# Side-chain swaps in an antibody Fv against a Streptomyces plasmid stabilization protein

Target sequence: MSYRIELEPAALNAAARFLKEDPVGLKTVFDALDALAQEPRPGNSSAFGAYRRLRIGPYRALYEVDDETVRVIVLHLGRTQA

Starting Fv: VH: EVQLVQSGAEVKKPGESLKISCKGSGYDFILEYIGWVRQMPGKGLEWMGDILMMTSNKYYSEKFKVQVTISADKSISTAYLQWSSLKASDTAMYYCARTNYHTSTPPDYWGQGTLVTVSS VL: DIVMTQTPLSLSVTPGQPASISCRSSQSLESRRRRRGLHWYLQKPGQSPQLLIYEVSNRFEGVPDRFSGSGSGTDFTLKISRVEAEDVGVYYCMQNHKSLPTFGQGTKVEIK

Co-folded model of the target and the binder:
Amino acid sequence: MSYRIELEPAALNAAARFLKEDPVGLKTVFDALDALAQEPRPGNSSAFGAYRRLRIGPYRALYEVDDETVRVIVLHLGRTQA
Amino acid sequence: EVQLVQSGAEVKKPGESLKISCKGSGYDFILEYIGWVRQMPGKGLEWMGDILMMTSNKYYSEKFKVQVTISADKSISTAYLQWSSLKASDTAMYYCARTNYHTSTPPDYWGQGTLVTVSS
Amino acid sequence: DIVMTQTPLSLSVTPGQPASISCRSSQSLESRRRRRGLHWYLQKPGQSPQLLIYEVSNRFEGVPDRFSGSGSGTDFTLKISRVEAEDVGVYYCMQNHKSLPTFGQGTKVEIK
């Protein structure tokens, strides 16, 4: 079963900003998010209440797995200070 | 104004390759999903798949997953639908449609369609 | 896949009279996260589909108020209070509740 990866507006806008600043880093983020289609609960993610948190270098994605509609919904994309 | 302009009609033979295009204007295309819809002659609408322009992440209908390739060139605001080897059963009208970056809304603006005719 | 079933498949209407089109889904379009993933399109003769109603009941920009949508769960309805000649075409319901969107078979509306 393959999940559809969706970014909510807040995550999409954050990704657009980060892409301008760090195109190589965001490529890695996009690849990691795309991998959730086949494995929505990978080892480099952890439960966070009703959500999951995925670490990709300095980036963090907060997402939800919606098994009812077969979606991974990325709610937030953040970056730690360097 | 929001516009999606598709490439022109195609007449092809079985076994030939084809790549049709959908160019967006009047909005920030990088934030959009571009979907492809097939309409066989005299038939209804079928969702084929879509692509998020920013990421090139794709989602295909299982029916079309191995039959077509969806791709994009975000530098020219263009999405593509392509076949490596056309069949007569690929004869149809093909529409592109954009989904606002609020992904809960449905496709709101559609291209004019590209008629693809595949015959011996 | 969610199968969307429209009734009737064809409708012949006297101008000025109401029309009603039913759309039924094979599964509920309501879940914790998504509850309004049912939409309506019109494809006029020789044209691309155009969005009429989104999220069950919201009219898209420029759509006359004679068009209205309602429903929930598995049963949805599009109503045209007074059919005009420009309303001729094929009407489709579409769900994007599940990750794979699907359309109904279409309802052809003609003037008699």

The site on this plasmid stabilization protein has two faces. The heavy chain covers a mostly hydrophobic helical patch around Leu12, Ala15, Ala16 and Phe30, while the light chain meets acidic strand residues and the backbone from Glu68 to Arg71. Both touch Arg4.

Binder residues carry the prefix H: (heavy) or L: (light) and are numbered sequentially along each chain; target residues have no prefix. All structures and binding outcomes here are computed, not measured.

## H:methionine 54 to leucine

Swapping H:methionine 54 to leucine in CDR-H2 improves predicted binding, and this candidate becomes the running best. Leucine keeps methionine's contacts with Leu12, Ala15 and Ala16 but no longer reaches Phe30. A shorter, less flexible hydrophobic side chain may settle more easily against the small alanines.

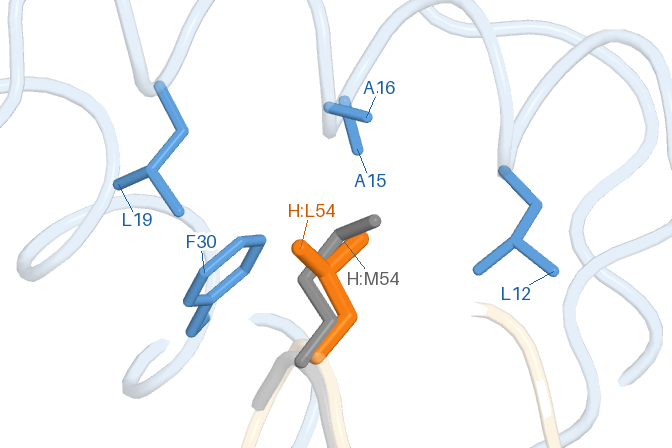
H:methionine 54 (gray) to leucine (orange), with target residues Leu12, Ala15, Ala16 and Phe30 in blue. Each close-up shows one of several predicted models, with close polar atoms joined by dashes; the text counts only contacts that most of the models share.

## H:tyrosine 59 to phenylalanine and L:serine 99 to arginine

With H:tyrosine 59 changed to phenylalanine and L:serine 99 to arginine, computed binding goes down sharply. Phenylalanine leaves Tyr3 and Arg4, while arginine forfeits serine's hydrogen bonds to the Thr69 and Val70 backbone and brings positive charge beside Arg4. The Fv shifts, and the H:Asp50 salt bridge to Arg4 breaks. Repulsion is a plausible cause, although neither swap is isolated.

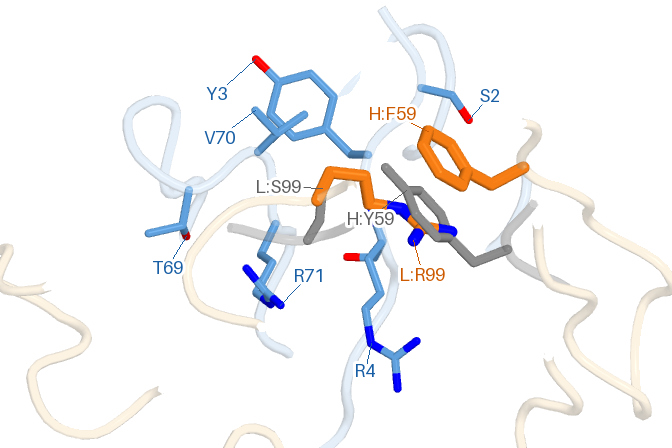
H:tyrosine 59 to phenylalanine and L:serine 99 to arginine, near Tyr3, Arg4 and Val70.

## H:tyrosine 101 to proline and L:serine 31 to asparagine

Predicted affinity falls steeply when H:tyrosine 101 becomes proline and L:serine 31 becomes asparagine. In CDR-H3, proline retains Leu12 but loses Pro9; in CDR-L1, asparagine trades contact with Glu68 for a hydrogen bond to Asp66. The binder moves, drawing CDR-H2 off Leu12 and Ala15. Proline may distort its loop, but either swap could be responsible.

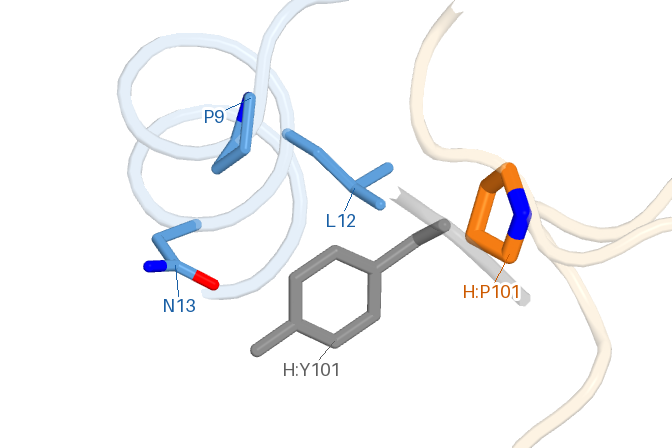
H:tyrosine 101 to proline, with Pro9, Leu12 and Asn13.

## H:histidine 102 to threonine

Changing H:histidine 102 to threonine is predicted to be harmless, and the running best stands. This CDR-H3 histidine only grazes Pro9 and threonine makes no lasting contact, so there seems little to lose.

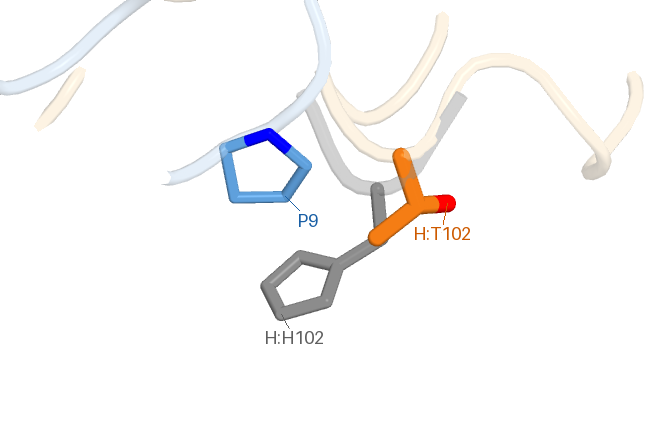
H:histidine 102 to threonine, near Pro9.

## H:tyrosine 101 to lysine

The swap of H:tyrosine 101 to lysine leaves predicted binding essentially unchanged and is not kept. Lysine still lies against Leu12, presumably through its hydrocarbon stem, but gives up Pro9. The aromatic ring appears dispensable.

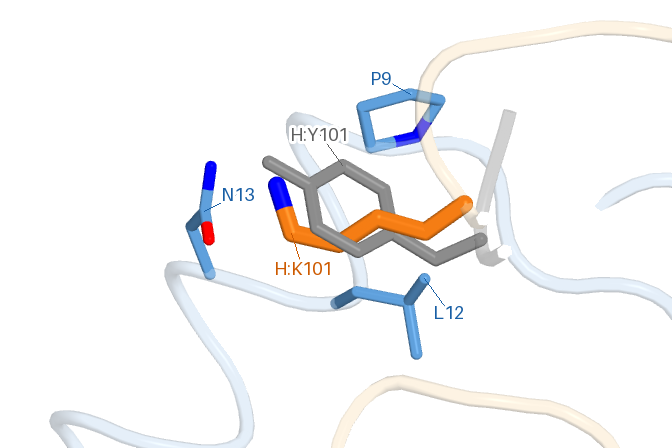
H:tyrosine 101 to lysine, with Pro9, Leu12 and Asn13.

## H:leucine 54 to phenylalanine and H:asparagine 57 to glutamine

This candidate takes H:leucine 54 to phenylalanine and H:asparagine 57 to glutamine, and the modelled interaction gets weaker. As the pose changes, the ring abandons leucine's partners for Leu19, Leu26, Lys27 and Phe30. Glutamine touches Asp34 without asparagine's hydrogen bond. Either larger side chain may crowd CDR-H2.

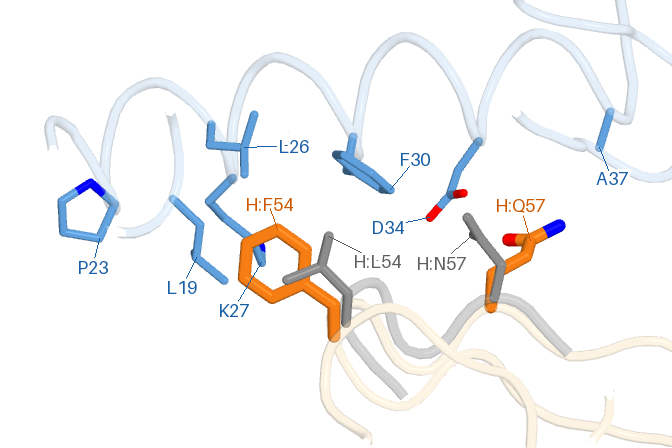
H:leucine 54 to phenylalanine and H:asparagine 57 to glutamine, near Leu19, Phe30 and Asp34, with the old binder overlaid on the new pose.

## H:asparagine 57 to lysine

Computed binding goes down on changing H:asparagine 57 to lysine. A salt bridge replaces the hydrogen bond to Asp34, and H:Tyr59 gains a bond to the Ile5 backbone. These contacts do not explain the decline; the cost of ordering and desolvating a long, charged side chain might.

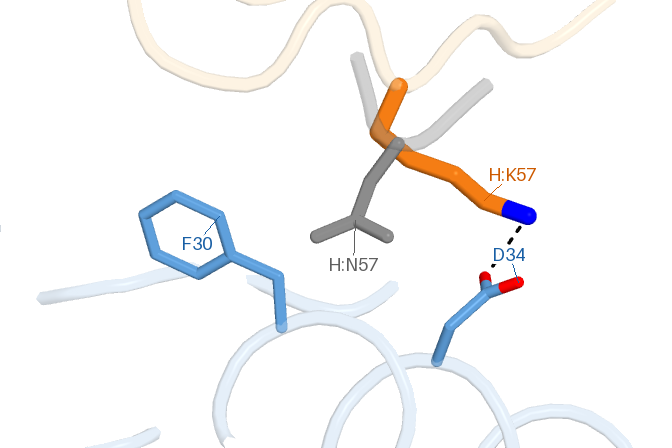
H:asparagine 57 to lysine, beside Phe30 and Asp34.

## H:asparagine 57 to arginine and L:lysine 98 to arginine

Together, H:asparagine 57 to arginine and L:lysine 98 to arginine are predicted to be harmful. H:Arg57 forms a salt bridge with Asp34, but H:Leu54 loses Leu12. In CDR-L3, L:Arg98 keeps the backbone bond to Arg71 while dropping lysine's bond to the Glu68 backbone. The pair alone cannot show which swap matters.

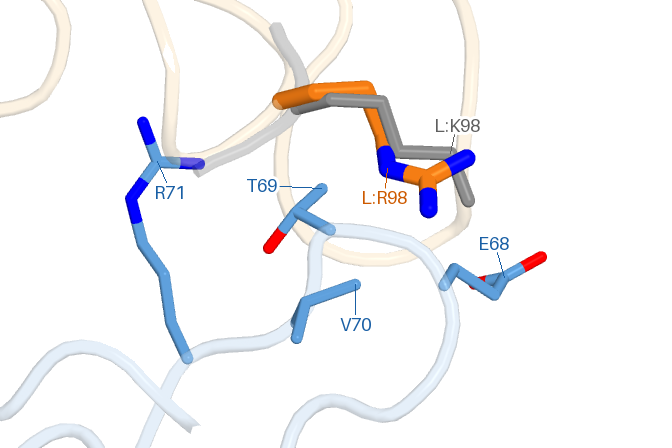
L:lysine 98 to arginine, alongside Glu68 through Arg71.

## H:asparagine 57 to glycine and L:arginine 34 to serine

Predicted affinity holds steady with H:asparagine 57 changed to glycine and L:arginine 34 to serine, and neither is retained. Glycine hardly reaches Asp34. Serine withdraws from Thr69 and Arg71, removing a like-charge pairing, though L:Arg35 now approaches Arg71. Both original side chains may be dispensable, or the effects may cancel.

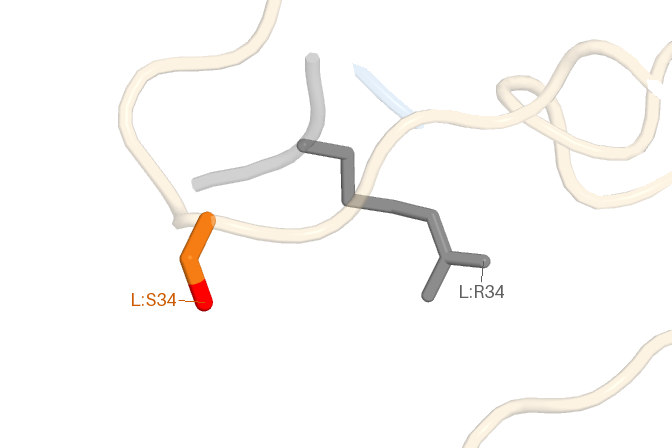
L:arginine 34 to serine, with the old binder overlaid on the new pose and no target residue near enough to draw.

## H:asparagine 57 to arginine

On its own, H:asparagine 57 to arginine reduces predicted binding. Arginine rests against Asp34 with neither a hydrogen bond nor a salt bridge, and H:Leu54 again loses Leu12. Every longer residue at position 57 accompanies a decline whereas glycine does not, which suggests limited room.

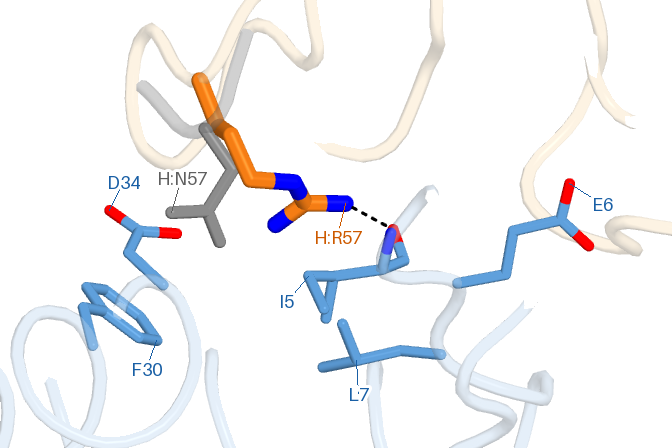
H:asparagine 57 to arginine, with Ile5, Leu7, Phe30 and Asp34.

## H:tyrosine 59 to glutamate and L:arginine 33 to isoleucine

The modelled interaction gets much weaker when H:tyrosine 59 goes to glutamate and L:arginine 33 to isoleucine. Glutamate loses the ring's contacts with Tyr3 and Arg4. Isoleucine puts a nonpolar group against Glu64 and Asp66, without arginine's salt bridges to Glu8 and Glu64. CDR-H2 also slips off Leu12 and Ala15, and both swaps may contribute.

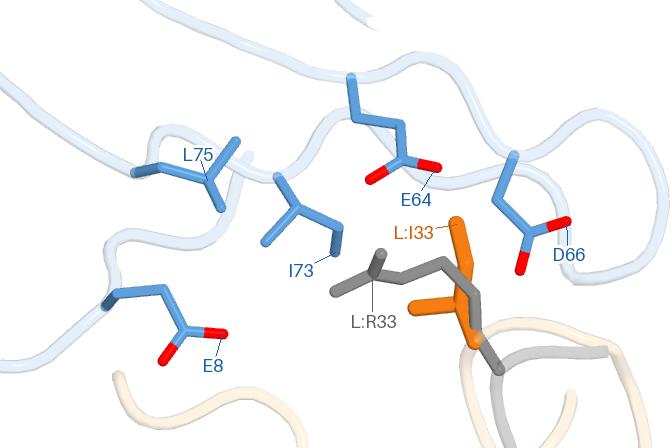
L:arginine 33 to isoleucine, among Glu8, Glu64, Asp66 and Ile73.

## H:isoleucine 30 to leucine and H:tyrosine 101 to alanine

With H:isoleucine 30 changed to leucine and H:tyrosine 101 to alanine, predicted affinity rises, and both swaps enter the running best. Position 30 in CDR-H1 makes no persistent target contact before or after. Alanine only brushes Leu7 and Leu12, where tyrosine lay against Pro9 and Leu12, but neighbouring H:His102 gains a hydrogen bond to Asn13. Removing the ring may let CDR-H3 settle closer, although an indirect effect of H:Leu30 remains possible.

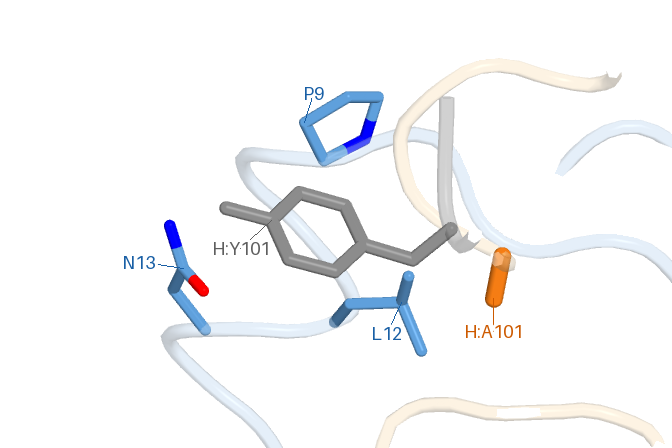
H:tyrosine 101 to alanine, with Pro9, Leu12 and Asn13.

## H:tyrosine 33 to leucine and L:histidine 97 to phenylalanine

Combining H:tyrosine 33 to leucine with L:histidine 97 to phenylalanine reduces predicted binding. Leucine scarcely reaches Arg4, against which the CDR-H1 tyrosine rested, whereas phenylalanine preserves histidine's contacts with Thr69 and Arg71. Elsewhere, L:Arg32 loses its bonds to Glu64 and Glu68. With both chains disturbed, the cause is uncertain.

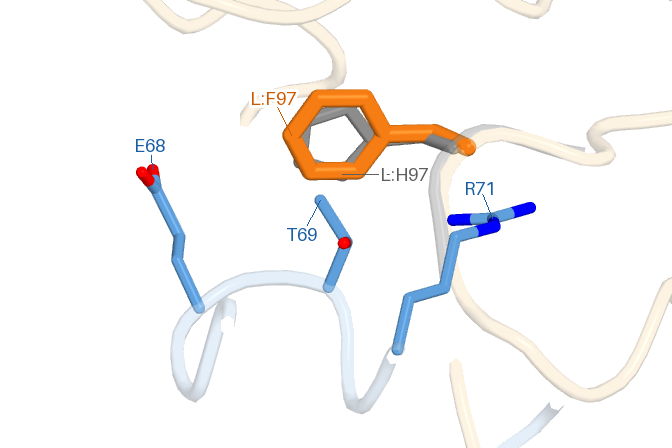
L:histidine 97 to phenylalanine, near Glu68, Thr69 and Arg71.

## H:histidine 102 to threonine and L:glycine 37 to phenylalanine

Swapping H:histidine 102 to threonine and L:glycine 37 to phenylalanine is predicted to be very harmful. Threonine gives up Pro9 and Asn13. The new ring meets Thr69 and Arg71, where glycine had no stable contact, and the Fv moves, separating L:Arg34 from Glu6. Added bulk may be the problem, but the earlier neutral threonine swap predates the Asn13 bond, so it could now matter too.

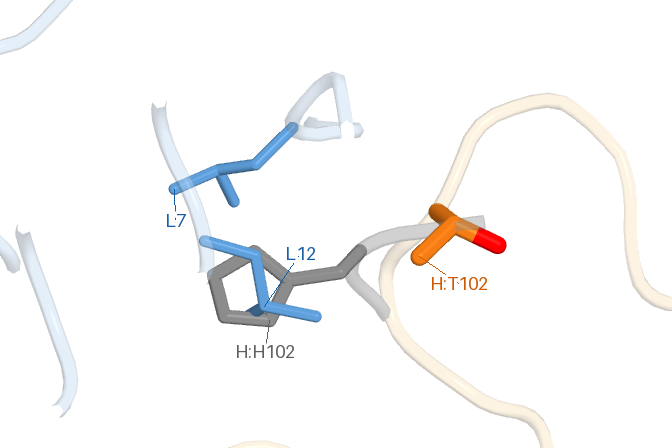
H:histidine 102 to threonine, near Leu7 and Leu12, with the old binder overlaid on the new pose.

## H:leucine 54 to tyrosine

Computed binding goes far down with H:leucine 54 changed to tyrosine. Like phenylalanine, tyrosine leaves Ala15 and Ala16 for Leu19 and Phe30, and the bond from H:His102 to Asn13 disappears as well. This single swap suggests that an aromatic ring is too large for leucine's place.

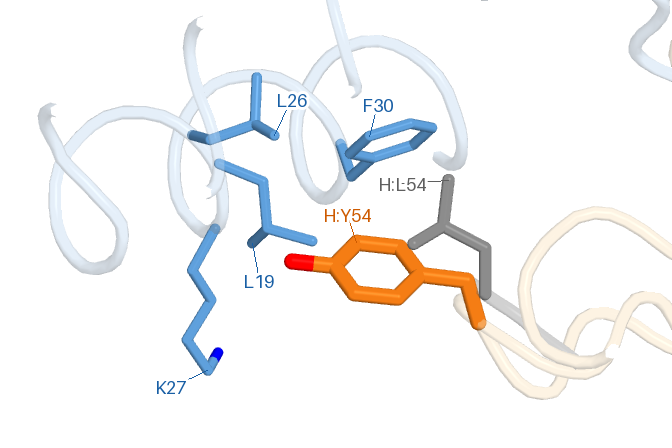
H:leucine 54 to tyrosine, near Leu19 and Phe30, with the old binder overlaid on the new pose.

## H:serine 104 to proline

Taking H:serine 104 to proline leaves the modelled interaction about as strong, so serine stays. Neither residue engages the target consistently, and this part of CDR-H3 apparently tolerates a stiffer backbone.

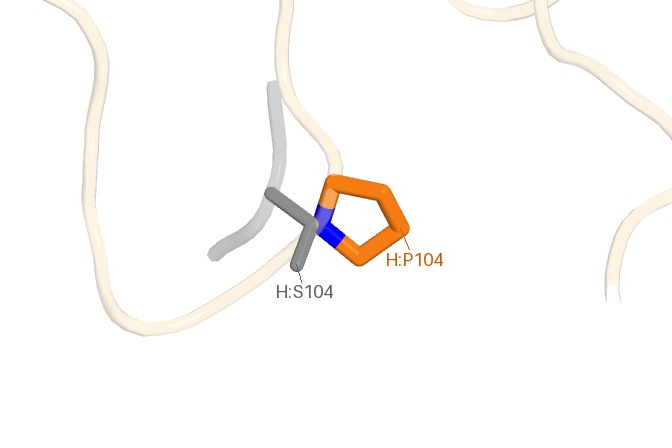
H:serine 104 to proline, with no target residue near enough to draw.

## L:lysine 98 to arginine

Alone, L:lysine 98 to arginine is predicted to be harmless, and it is not adopted. The Glu68 contacts vanish, while the Thr69 contact and backbone bond to Arg71 persist. This supports H:Arg57 as the liability in the earlier pairing.

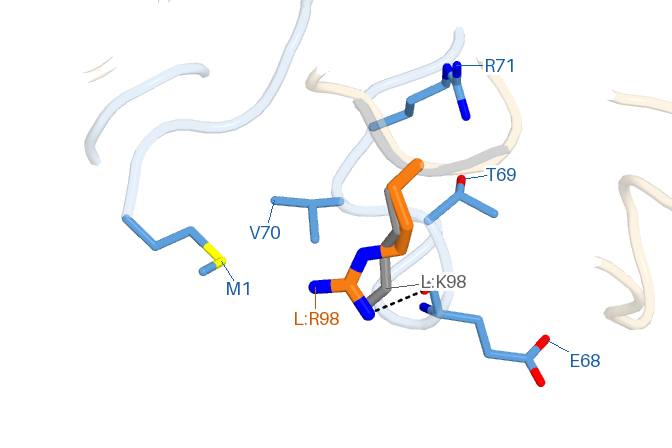
L:lysine 98 to arginine, with Met1 and Glu68 through Arg71.

## The resulting design

The best design carries H:methionine 54 to leucine, H:isoleucine 30 to leucine and H:tyrosine 101 to alanine. Its predicted binding is greatly improved over the start, and its interface is modelled with confidence.

Final Fv: VH: EVQLVQSGAEVKKPGESLKISCKGSGYDFLLEYIGWVRQMPGKGLEWMGDILMLTSNKYYSEKFKVQVTISADKSISTAYLQWSSLKASDTAMYYCARTNAHTSTPPDYWGQGTLVTVSS VL: DIVMTQTPLSLSVTPGQPASISCRSSQSLESRRRRRGLHWYLQKPGQSPQLLIYEVSNRFEGVPDRFSGSGSGTDFTLKISRVEAEDVGVYYCMQNHKSLPTFGQGTKVEIK

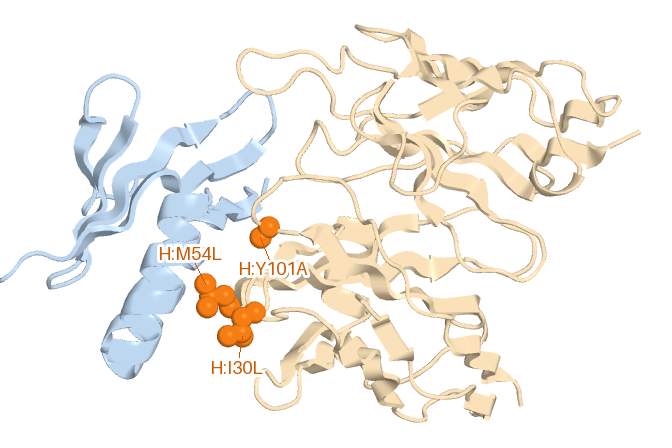
The final complex, with the target pale blue, the binder pale orange and the changed side chains as orange spheres.

## What this target wants from a binder

On the helical face, the predictions favor modest side chains: leucine at H:54 against Ala15 and Ala16, H:Thr55 on Phe30, and a short residue such as asparagine at H:57. They also favor alanine at H:101, tested only alongside H:Leu30, with H:His102 bonding to Asn13.

Around Arg4, the favored design keeps the rings of H:Tyr33 and H:Tyr59, the negative charge of H:Asp50 and the small, polar L:Ser99. Arginines L:32 to L:34 pair with Glu6, Glu8 and Glu64, although L:Arg34 may be replaceable. CDR-L3 holds Thr69 through Arg71 largely by backbone hydrogen bonds.

The predictions argue against aromatic residues at H:54 and long, basic ones at H:57, even when a salt bridge forms. Less certainly, because the evidence comes from paired swaps, they discourage positive charge at L:99, bulk at L:37, proline at H:101, and replacing L:Arg33 or either tyrosine beside Arg4.